# Substitutions in a nanobody designed against PKHD-type hydroxylase PCC8801_2196

The target, PKHD-type hydroxylase PCC8801_2196 from *Rippkaea orientalis*: MILTINEVLTSSELNKLLDGLSRAPFVDGKTTAGWHAKLVKNTVQLDKNSQEWKKAENIVKTALDRNMLLKMAVLPKRIHSLLFSRYETGMSYGSHVDNGFMGGQEFWRSDVSFTLFLTSPDSYKGGELVIEMTEGERIYKLEAGSMIVYPSSFLHRVETVTDGVRLVVVGWIESLVRDPSEREFLFDLDTVRRSIFTKEGKSLEFDILSKTYANLLRKWGK

The starting nanobody, numbered sequentially along the chain: EVQVVESGGGLVQPGGSLRLSCAASGFTSGYVPLLLGWYRQAPGNQHERVAIILFTGTAFYPDSVKGRFTISRDNAKNTGYLQMNSLKSEDTAVYYCATFYLSRRRPGQTYWGQGTQVTVSS

The two are predicted to dock like this:
Amino acid sequence: MILTINEVLTSSELNKLLDGLSRAPFVDGKTTAGWHAKLVKNTVQLDKNSQEWKKAENIVKTALDRNMLLKMAVLPKRIHSLLFSRYETGMSYGSHVDNGFMGGQEFWRSDVSFTLFLTSPDSYKGGELVIEMTEGERIYKLEAGSMIVYPSSFLHRVETVTDGVRLVVVGWIESLVRDPSEREFLFDLDTVRRSIFTKEGKSLEFDILSKTYANLLRKWGK
Amino acid sequence: EVQVVESGGGLVQPGGSLRLSCAASGFTSGYVPLLLGWYRQAPGNQHERVAIILFTGTAFYPDSVKGRFTISRDNAKNTGYLQMNSLKSEDTAVYYCATFYLSRRRPGQTYWGQGTQVTVSS
């Protein structure tokens, strides 16, 4: 399940992030790439040791923690391994798949990848996120403050930026529910039960749906 | 003030087509339309649901319109559509969009549009 989530960041949060990153130290993006991905990664990213890192991380995690669509659709257990990635003119990231585990000795699963866009799509050329699927490619270049989530299992790339600057936050989510299909079933069920509640309040149908939702979450949750 | 606004209604001959649109206005923050439905009401009748679409794109139709109507959505624009083909005189009604929005206050909220008239006549 691939989802776009609009307005993850408020205008104030977006401006605060952009201002903080504008003079922050960026380093070669290859430093966080595995041995295969490193060959095709041509980016820079915010230095994890910088003062700006912790401030930027806090803004992003605060915004993600309050996002109810992200909670319903992804069921986050842990949001981890954030990168503040910058693509200047000529930069790209060739086709790759993300690592199955992250966090060194912690072995956090990468169940879901996300890209949170920080620069307007009109402010740069190229730089599309391309998700490579058996039935074809899906292309994403979202408004600043909007996010895409997708299963970490897909090959994907970022097309060359030919003008301007692409600035994004990427990260990974360990989900309470490993299987993408089970997450979609729970999301649809939660959507419908909430919709019924707004029409009728507490009802037999709502109670049965809520019981089913809770027990499937118990059955599939890790 | 939050409003859901339908557009695209009108007068059409039998066998014709119309495309309805459903857009929200007046939202000040990132509300998300999780579920979108099209309903219709002819004079003297109760509301009939004619299409529903989930945020994930899964759509459902009653037999009365299945194969003739197609609901779709553009999540980037928070907009929904109803393509109505092979229209019949019995499709004449006021068409309403109902949207369920997730909000920061649970469980969310459903908004109804004012309706758009569709008239199918020879």

Every structure and binding effect described here was predicted, not measured.

## Trial 1: p.Ser29Asn, p.Phe100His, p.Leu102Ile and p.Pro107His

This variant performed about as well in silico as the starting design, which remained the parent. In the binder's CDR1, Asn29 gained hydrogen bonds to the backbone of target Glu7 and Val8. In CDR3, His100 traded phenylalanine's packing for a hydrogen bond to target Ser195 and contact with Lys199. Binder Ile102 moved from target Met68 and Met72 to Arg194, and His107 lost proline's contacts. The gains and losses may have cancelled.

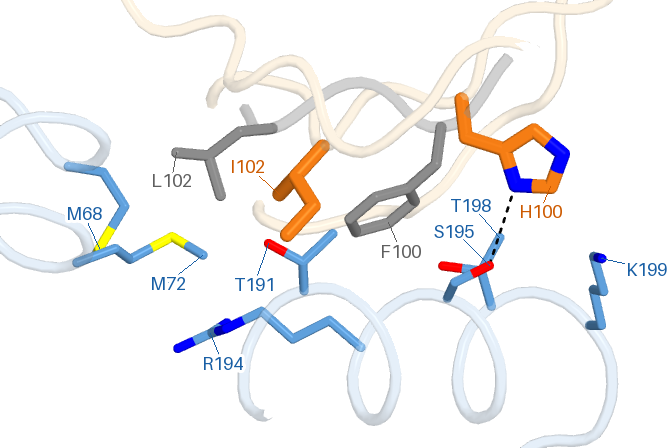
The p.Phe100His and p.Leu102Ile sites, with old side chains in gray, new ones in orange and target residues, including Met68, Met72, Arg194 and Ser195, in blue. Each close-up shows one of several predicted models, with close polar atoms joined by dashes; the text follows the consensus of the predictions, so the two can differ.

## Trial 2: p.Gly30Tyr and p.Phe100Gln

The pair underperformed the parent in silico, and the binder could not be placed reliably. In CDR1, Gly30 had only grazed target Glu7, whereas Phe100 had lain against Arg194, Ser195 and Thr198 on a target helix. Either added bulk or the missing ring could have been responsible.

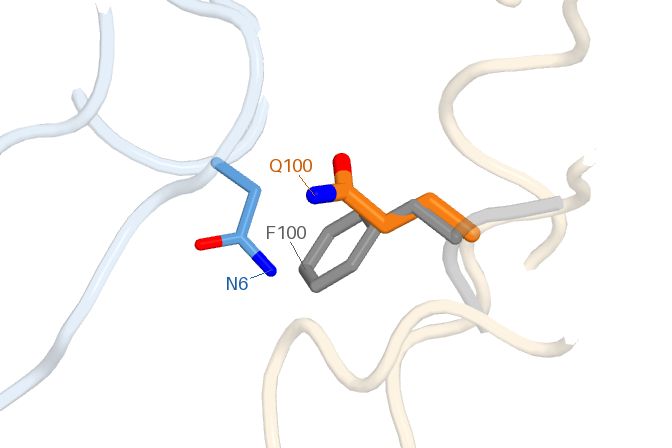
The p.Phe100Gln site and target Asn6, with the parent overlaid on the new pose.

## Trial 3: p.Phe100Thr and p.Pro107Asp

By the model, this variant was far less likely to bind, and no dependable pose emerged. Both substitutions put small polar groups where CDR3 rings had covered the same helix, with Pro107 resting on target Phe197 and Thr198. Losing both nonpolar surfaces may have been too costly.

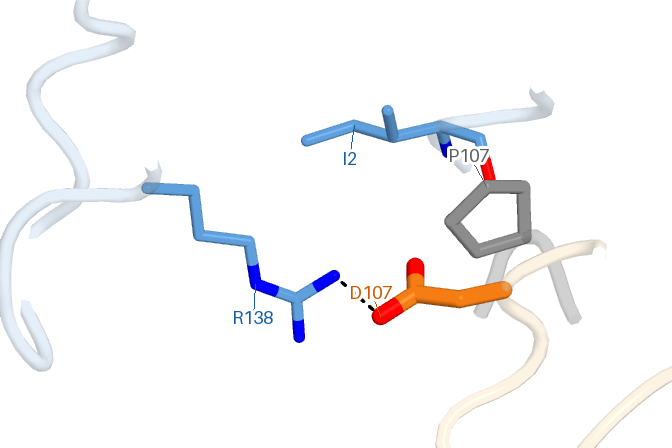
The p.Pro107Asp site with target Ile2 and Arg138, the parent superimposed on the new pose.

## Trial 4: p.Pro107Glu and p.Gly108Asn

These CDR3 substitutions roughly matched the parent in silico and were not kept. Binder Glu107 gave up proline's contacts with target Phe197 and Thr198, but Asn108 settled against Thr198, which glycine had only brushed. Proline thus seemed replaceable here, perhaps because its neighbor compensated.

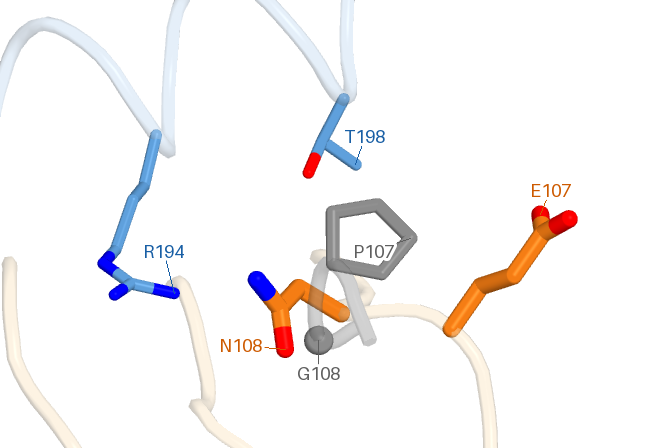
The p.Pro107Glu and p.Gly108Asn sites with target Arg194 and Thr198, the parent overlaid on the new pose.

## Trial 5: p.Phe100Asn and p.Gln109Arg

This CDR3 pair underperformed by a wide margin in silico, leaving the pose uncertain. Binder Gln109 had scarcely reached target Thr198, so losing the well-packed Phe100 was the more obvious suspect, although extra positive charge near target Arg194 and Lys199 could also have hurt.

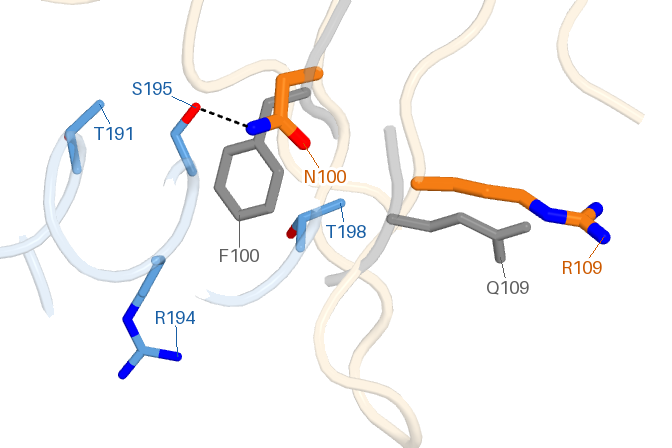
The p.Phe100Asn and p.Gln109Arg sites with target Thr191, Arg194, Ser195 and Thr198.

## Trial 6: p.Leu34Met

This single CDR1 substitution made the nanobody less likely to bind, by the model. Leu34 had nestled against target Met72, Phe187 and Thr191; methionine kept the last two but exchanged Met72 for Leu69. Binder Val32, Leu35 and Phe55 each lost a contact, suggesting that branched leucine fitted this hydrophobic patch better than a longer, flexible chain.

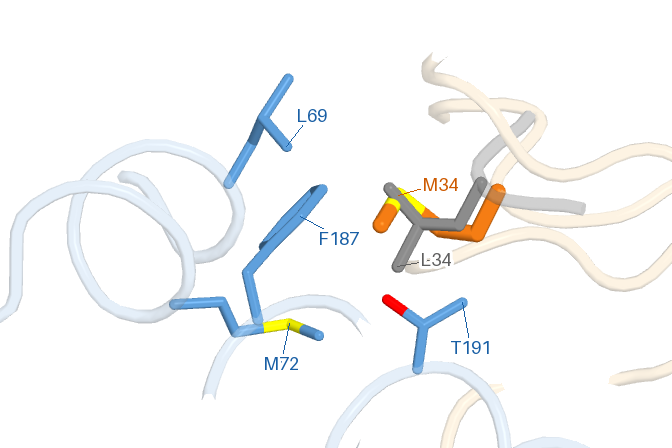
The p.Leu34Met site with target Leu69, Met72, Phe187 and Thr191.

## Trial 7: p.Thr56Ser, p.Phe100Leu, p.Leu102Phe and p.Pro107Thr

The combination greatly underperformed the parent in silico and gave no trustworthy pose. Besides trimming Thr56 in CDR2, it reshaped CDR3's main packing residues, removing the rings at 100 and 107 and adding one where Leu102 had met target Met68 and Met72. No single substitution could be blamed.

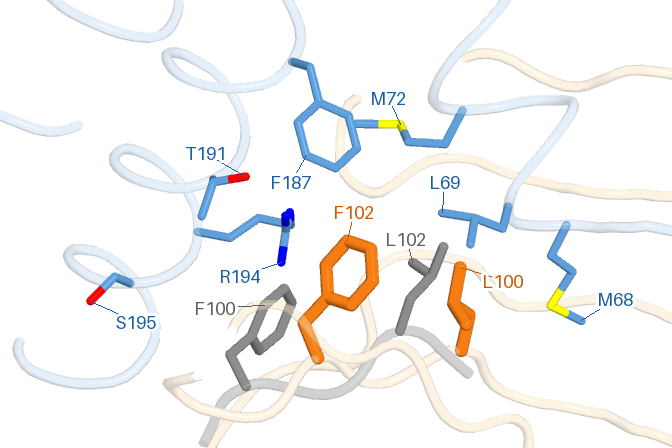
The p.Leu102Phe and p.Phe100Leu sites with target residues including Met68, Met72, Arg194 and Ser195.

## Trial 8: p.Thr56Ser and p.Arg106Asp

This pair outperformed the parent in silico, and both substitutions were carried forward. In CDR3, Arg106 had lain at the edge of target Arg194, another positive residue; Asp106 formed a salt bridge with it, and binder Pro107 added a backbone hydrogen bond to the same arginine. Binder Ser56 lost threonine's contacts with target Glu184, Phe187 and Asp188. Charge reversal was therefore the likelier source of the gain, though it was never tried alone.

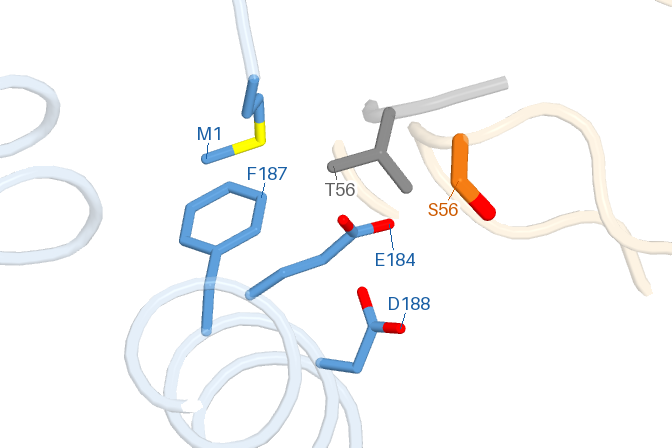
The p.Thr56Ser site with target Met1, Glu184, Phe187 and Asp188.

## Trial 9: p.Phe55Leu and p.Arg105Asp

By the model, this variant was about as likely to bind as the new parent, which was retained. In CDR2, Leu55 touched target Leu3, Leu69 and Phe187, where this parent's phenylalanine reached only Leu3. Position 105 in CDR3 made no lasting contact with either charge, which may explain why this reversal brought no evident benefit.

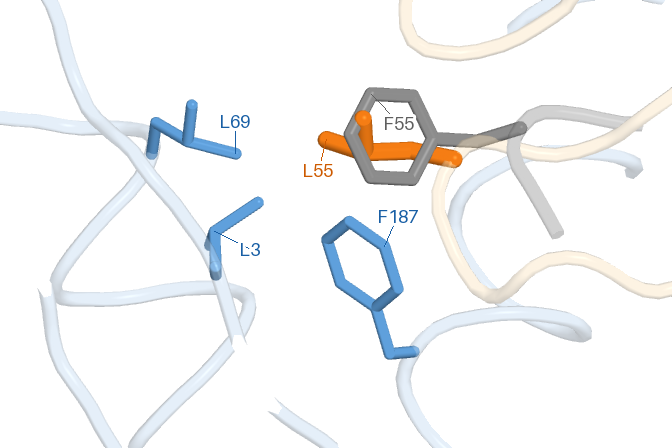
The p.Phe55Leu site with target Leu3, Leu69 and Phe187.

## Trial 10: p.Gly30Asn and p.Thr110Leu

Together these underperformed in silico. In CDR3, Thr110 had hydrogen-bonded to target Thr198 while leaning on Lys199. Leucine kept the packing but had no hydroxyl for the bond, and binder Tyr39 also lost its hydrogen bond to Lys199. Since Asn30 merely skimmed target Met68, the lost polar contacts offered the simpler explanation.

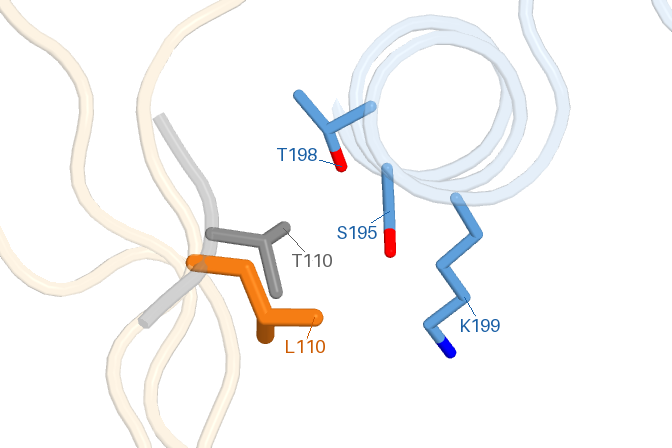
The p.Thr110Leu site with target Ser195, Thr198 and Lys199.

## Trial 11: p.Ser29Pro, p.Leu36Ile, p.Thr58Asn and p.Thr110Glu

This variant was more likely to bind, by the model, and became the parent. Binder Glu110 exchanged the hydrogen bond to target Thr198 for a salt bridge with Lys199. In CDR2, Asn58 hydrogen-bonded to target Glu184 and Asp188, where threonine had made no stable contact. In CDR1, Pro29 gave up serine's hydrogen bond to target Glu7, and position 36 stayed out of contact. The new polar pairings plausibly drove the gain, but none was isolated.

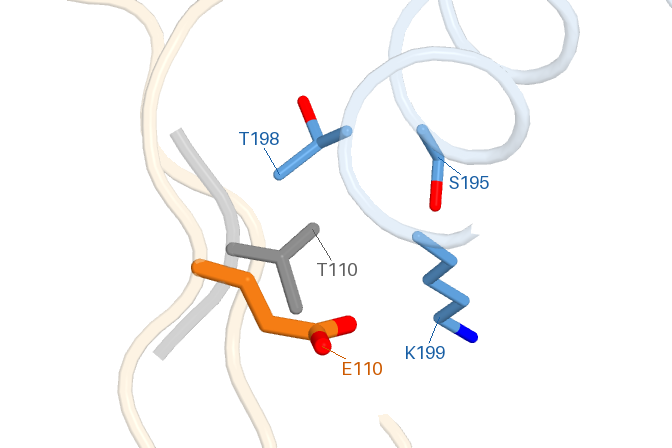
The p.Thr110Glu site with target Ser195, Thr198 and Lys199.

## Trial 12: p.Leu34Asn and p.Phe55Gln

The pair heavily underperformed the parent in silico, with no convincing placement of the binder. Between them, binder Leu34 and Phe55 had covered target Leu3, Leu69, Met72, Phe187 and Thr191. Amides are costly to bury without hydrogen-bond partners, so they probably suited this largely oily surface poorly.

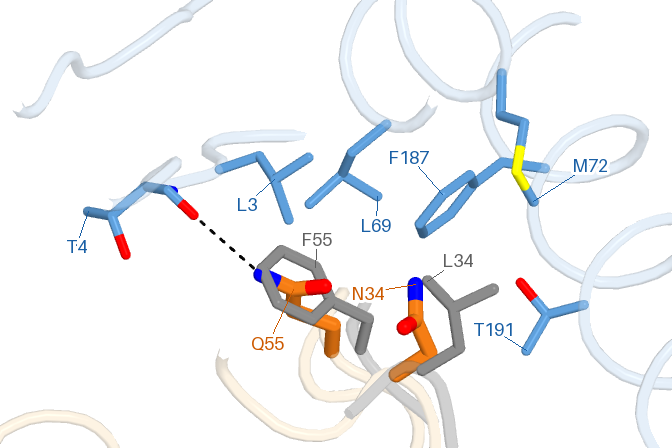
The p.Phe55Gln and p.Leu34Asn sites with target residues including Leu3, Leu69, Met72 and Phe187.

## Trial 13: p.Phe55Leu

On its own, this substitution came out about level with the parent in silico and was not adopted. Leucine preserved the packing against target Leu3 and Phe187, though not Leu69. An aromatic ring therefore appeared optional at binder position 55.

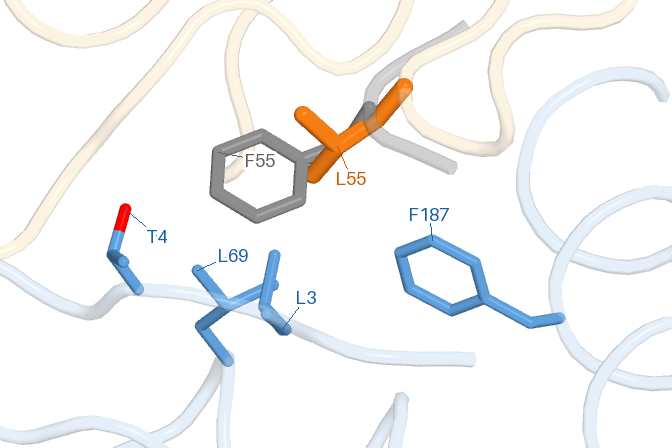
The p.Phe55Leu site with target Leu3, Thr4, Leu69 and Phe187.

## Trial 14: p.Gly30Arg, p.Leu35Thr, p.Leu54Thr and p.Leu102Met

Binding became far less likely, by the model, and the pose was unresolved. Binder Leu54 had rested on target Asp188 and Val192, and Leu102 on target Met68, Leu69 and Met72, while the two CDR1 residues had been peripheral. Disturbed leucine packing was a reasonable guess, but all three loops had changed at once.

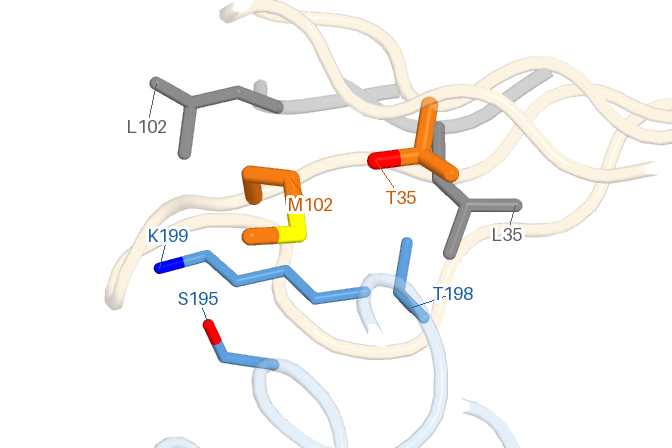
The p.Leu102Met and p.Leu35Thr sites with target Ser195, Thr198 and Lys199, the parent overlaid on the new pose.

## Trial 15: p.Leu34His and p.Phe55Ile

In silico, this variant underperformed severely and lacked a reliable pose. Histidine brought a polar ring to the position that had faced target Met72 and Phe187. Isoleucine kept position 55 hydrophobic, but branches closer to the backbone than the tolerated leucine. Polarity, shape or both may have spoiled the fit.

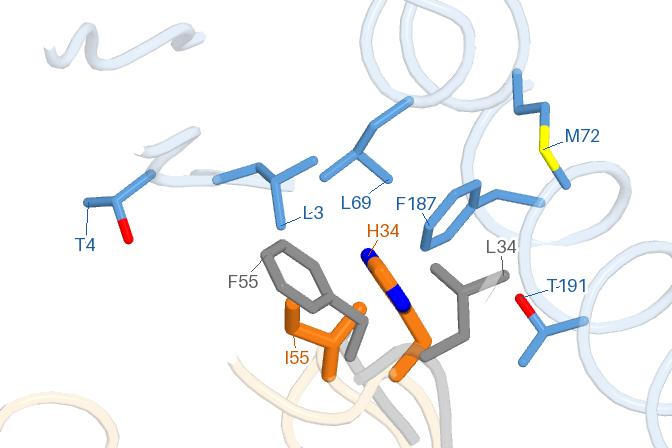
The p.Phe55Ile and p.Leu34His sites with target residues including Leu3, Leu69, Met72 and Phe187.

## Trial 16: p.Gln109Val

This CDR3 substitution slightly outperformed the parent in silico and was carried forward. Valine, like glutamine, only grazed target Thr198, so the contacts did not explain the small gain.

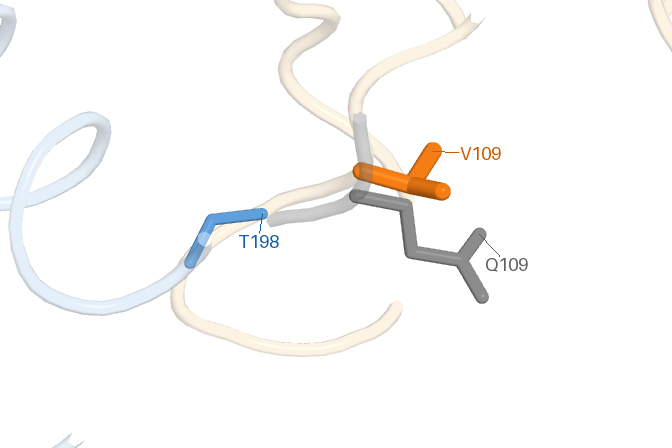
The p.Gln109Val site with target Thr198.

## Trial 17: p.Arg104Pro and p.Val109Asn

These substitutions left the nanobody less likely to bind, by the model. Neither position made much contact before or after, yet target Arg194 lost both its salt bridge with binder Asp106 and its hydrogen bond to the Pro107 backbone. Proline restricts backbone geometry and may have reshaped CDR3, though Asn109 could have contributed.

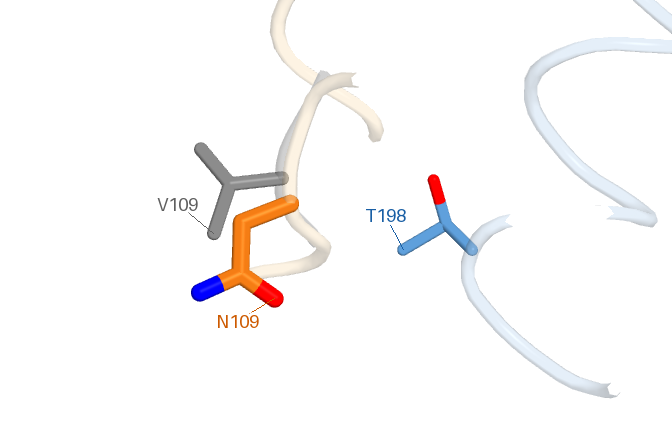
The p.Val109Asn site with target Thr198.

## Trial 18: p.Gly30Ser and p.Gly108Thr

The variant underperformed the parent by a large margin in silico. Binder position 30 still had no persistent contact, and 108 still just brushed target Thr198. Elsewhere, however, binder Phe100 came off target Arg194 and Ser195, and binder Leu34 off target Phe187. The glycines may have allowed favorable loop shapes, although Asn108 had been tolerated in trial 4.

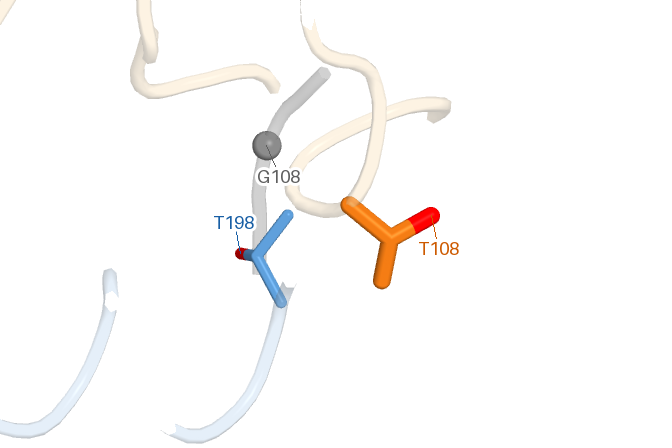
The p.Gly108Thr site and target Thr198, with the parent superimposed on the new pose.

## Trial 19: p.Phe55Leu, p.Phe100Leu, p.Pro107Lys and p.Val109Glu

By the model, this combination was much less likely to bind. Both leucines retained the phenylalanines' target partners, and Glu109 remained marginal. Binder Lys107, however, lost proline's backbone hydrogen bond to target Arg194 and its packing along Arg194, Phe197 and Thr198, while bringing positive charge near that arginine. It was the most visible disruption, though not a proven cause.

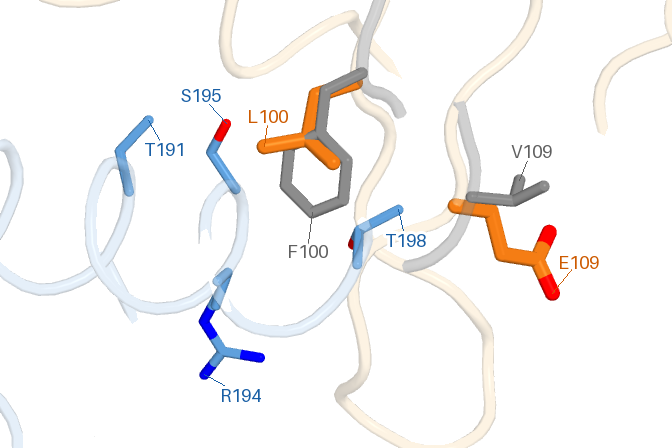
The p.Phe100Leu and p.Val109Glu sites with target Thr191, Arg194, Ser195 and Thr198.

## The final design and what the predictions favor

The best design came from trial 16 and far outperformed the starting nanobody in silico, with moderate confidence in its predicted interface. It carried p.Ser29Pro, p.Leu36Ile, p.Thr56Ser, p.Thr58Asn, p.Arg106Asp, p.Gln109Val and p.Thr110Glu.

Its sequence: EVQVVESGGGLVQPGGSLRLSCAASGFTPGYVPLLIGWYRQAPGNQHERVAIILFSGNAFYPDSVKGRFTISRDNAKNTGYLQMNSLKSEDTAVYYCATFYLSRRDPGVEYWGQGTQVTVSS

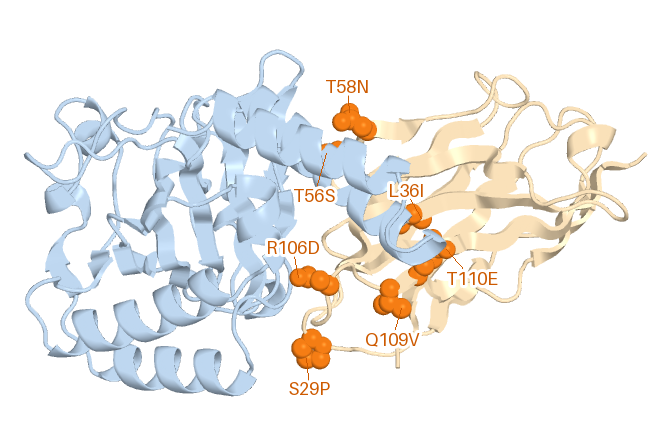
The final complex, with the target in pale blue, the binder in pale orange and side chains that differ from the start as orange spheres.

The predictions favor hydrophobic cover for target Leu3, Met68, Leu69, Met72 and Phe187, supplied by binder Leu34, Leu102 and either phenylalanine or leucine at 55. Along the target helix from Arg194 to Thr198, they favor keeping binder Phe100 and Pro107. Only histidine replaced Phe100 without a setback, suggesting a preference for a flat ring, though that position was never changed alone.

Around this core, the predictions favor complementary polar groups: acidic side chains at binder 106 and 110 for target Arg194 and Lys199, and a hydrogen-bond donor such as Asn58 for target Glu184 and Asp188. Binder Ser56 also reached those two acidic residues in the final model.

They argue against methionine at binder 34 and, on the weaker evidence of combined substitutions, against polar residues at 34 and 55, non-aromatic residues at 100 and leucine at 110. They also favor leaving Gly30 alone and avoiding CDR3 changes that pull Phe100, Asp106 or Pro107 away from target Arg194.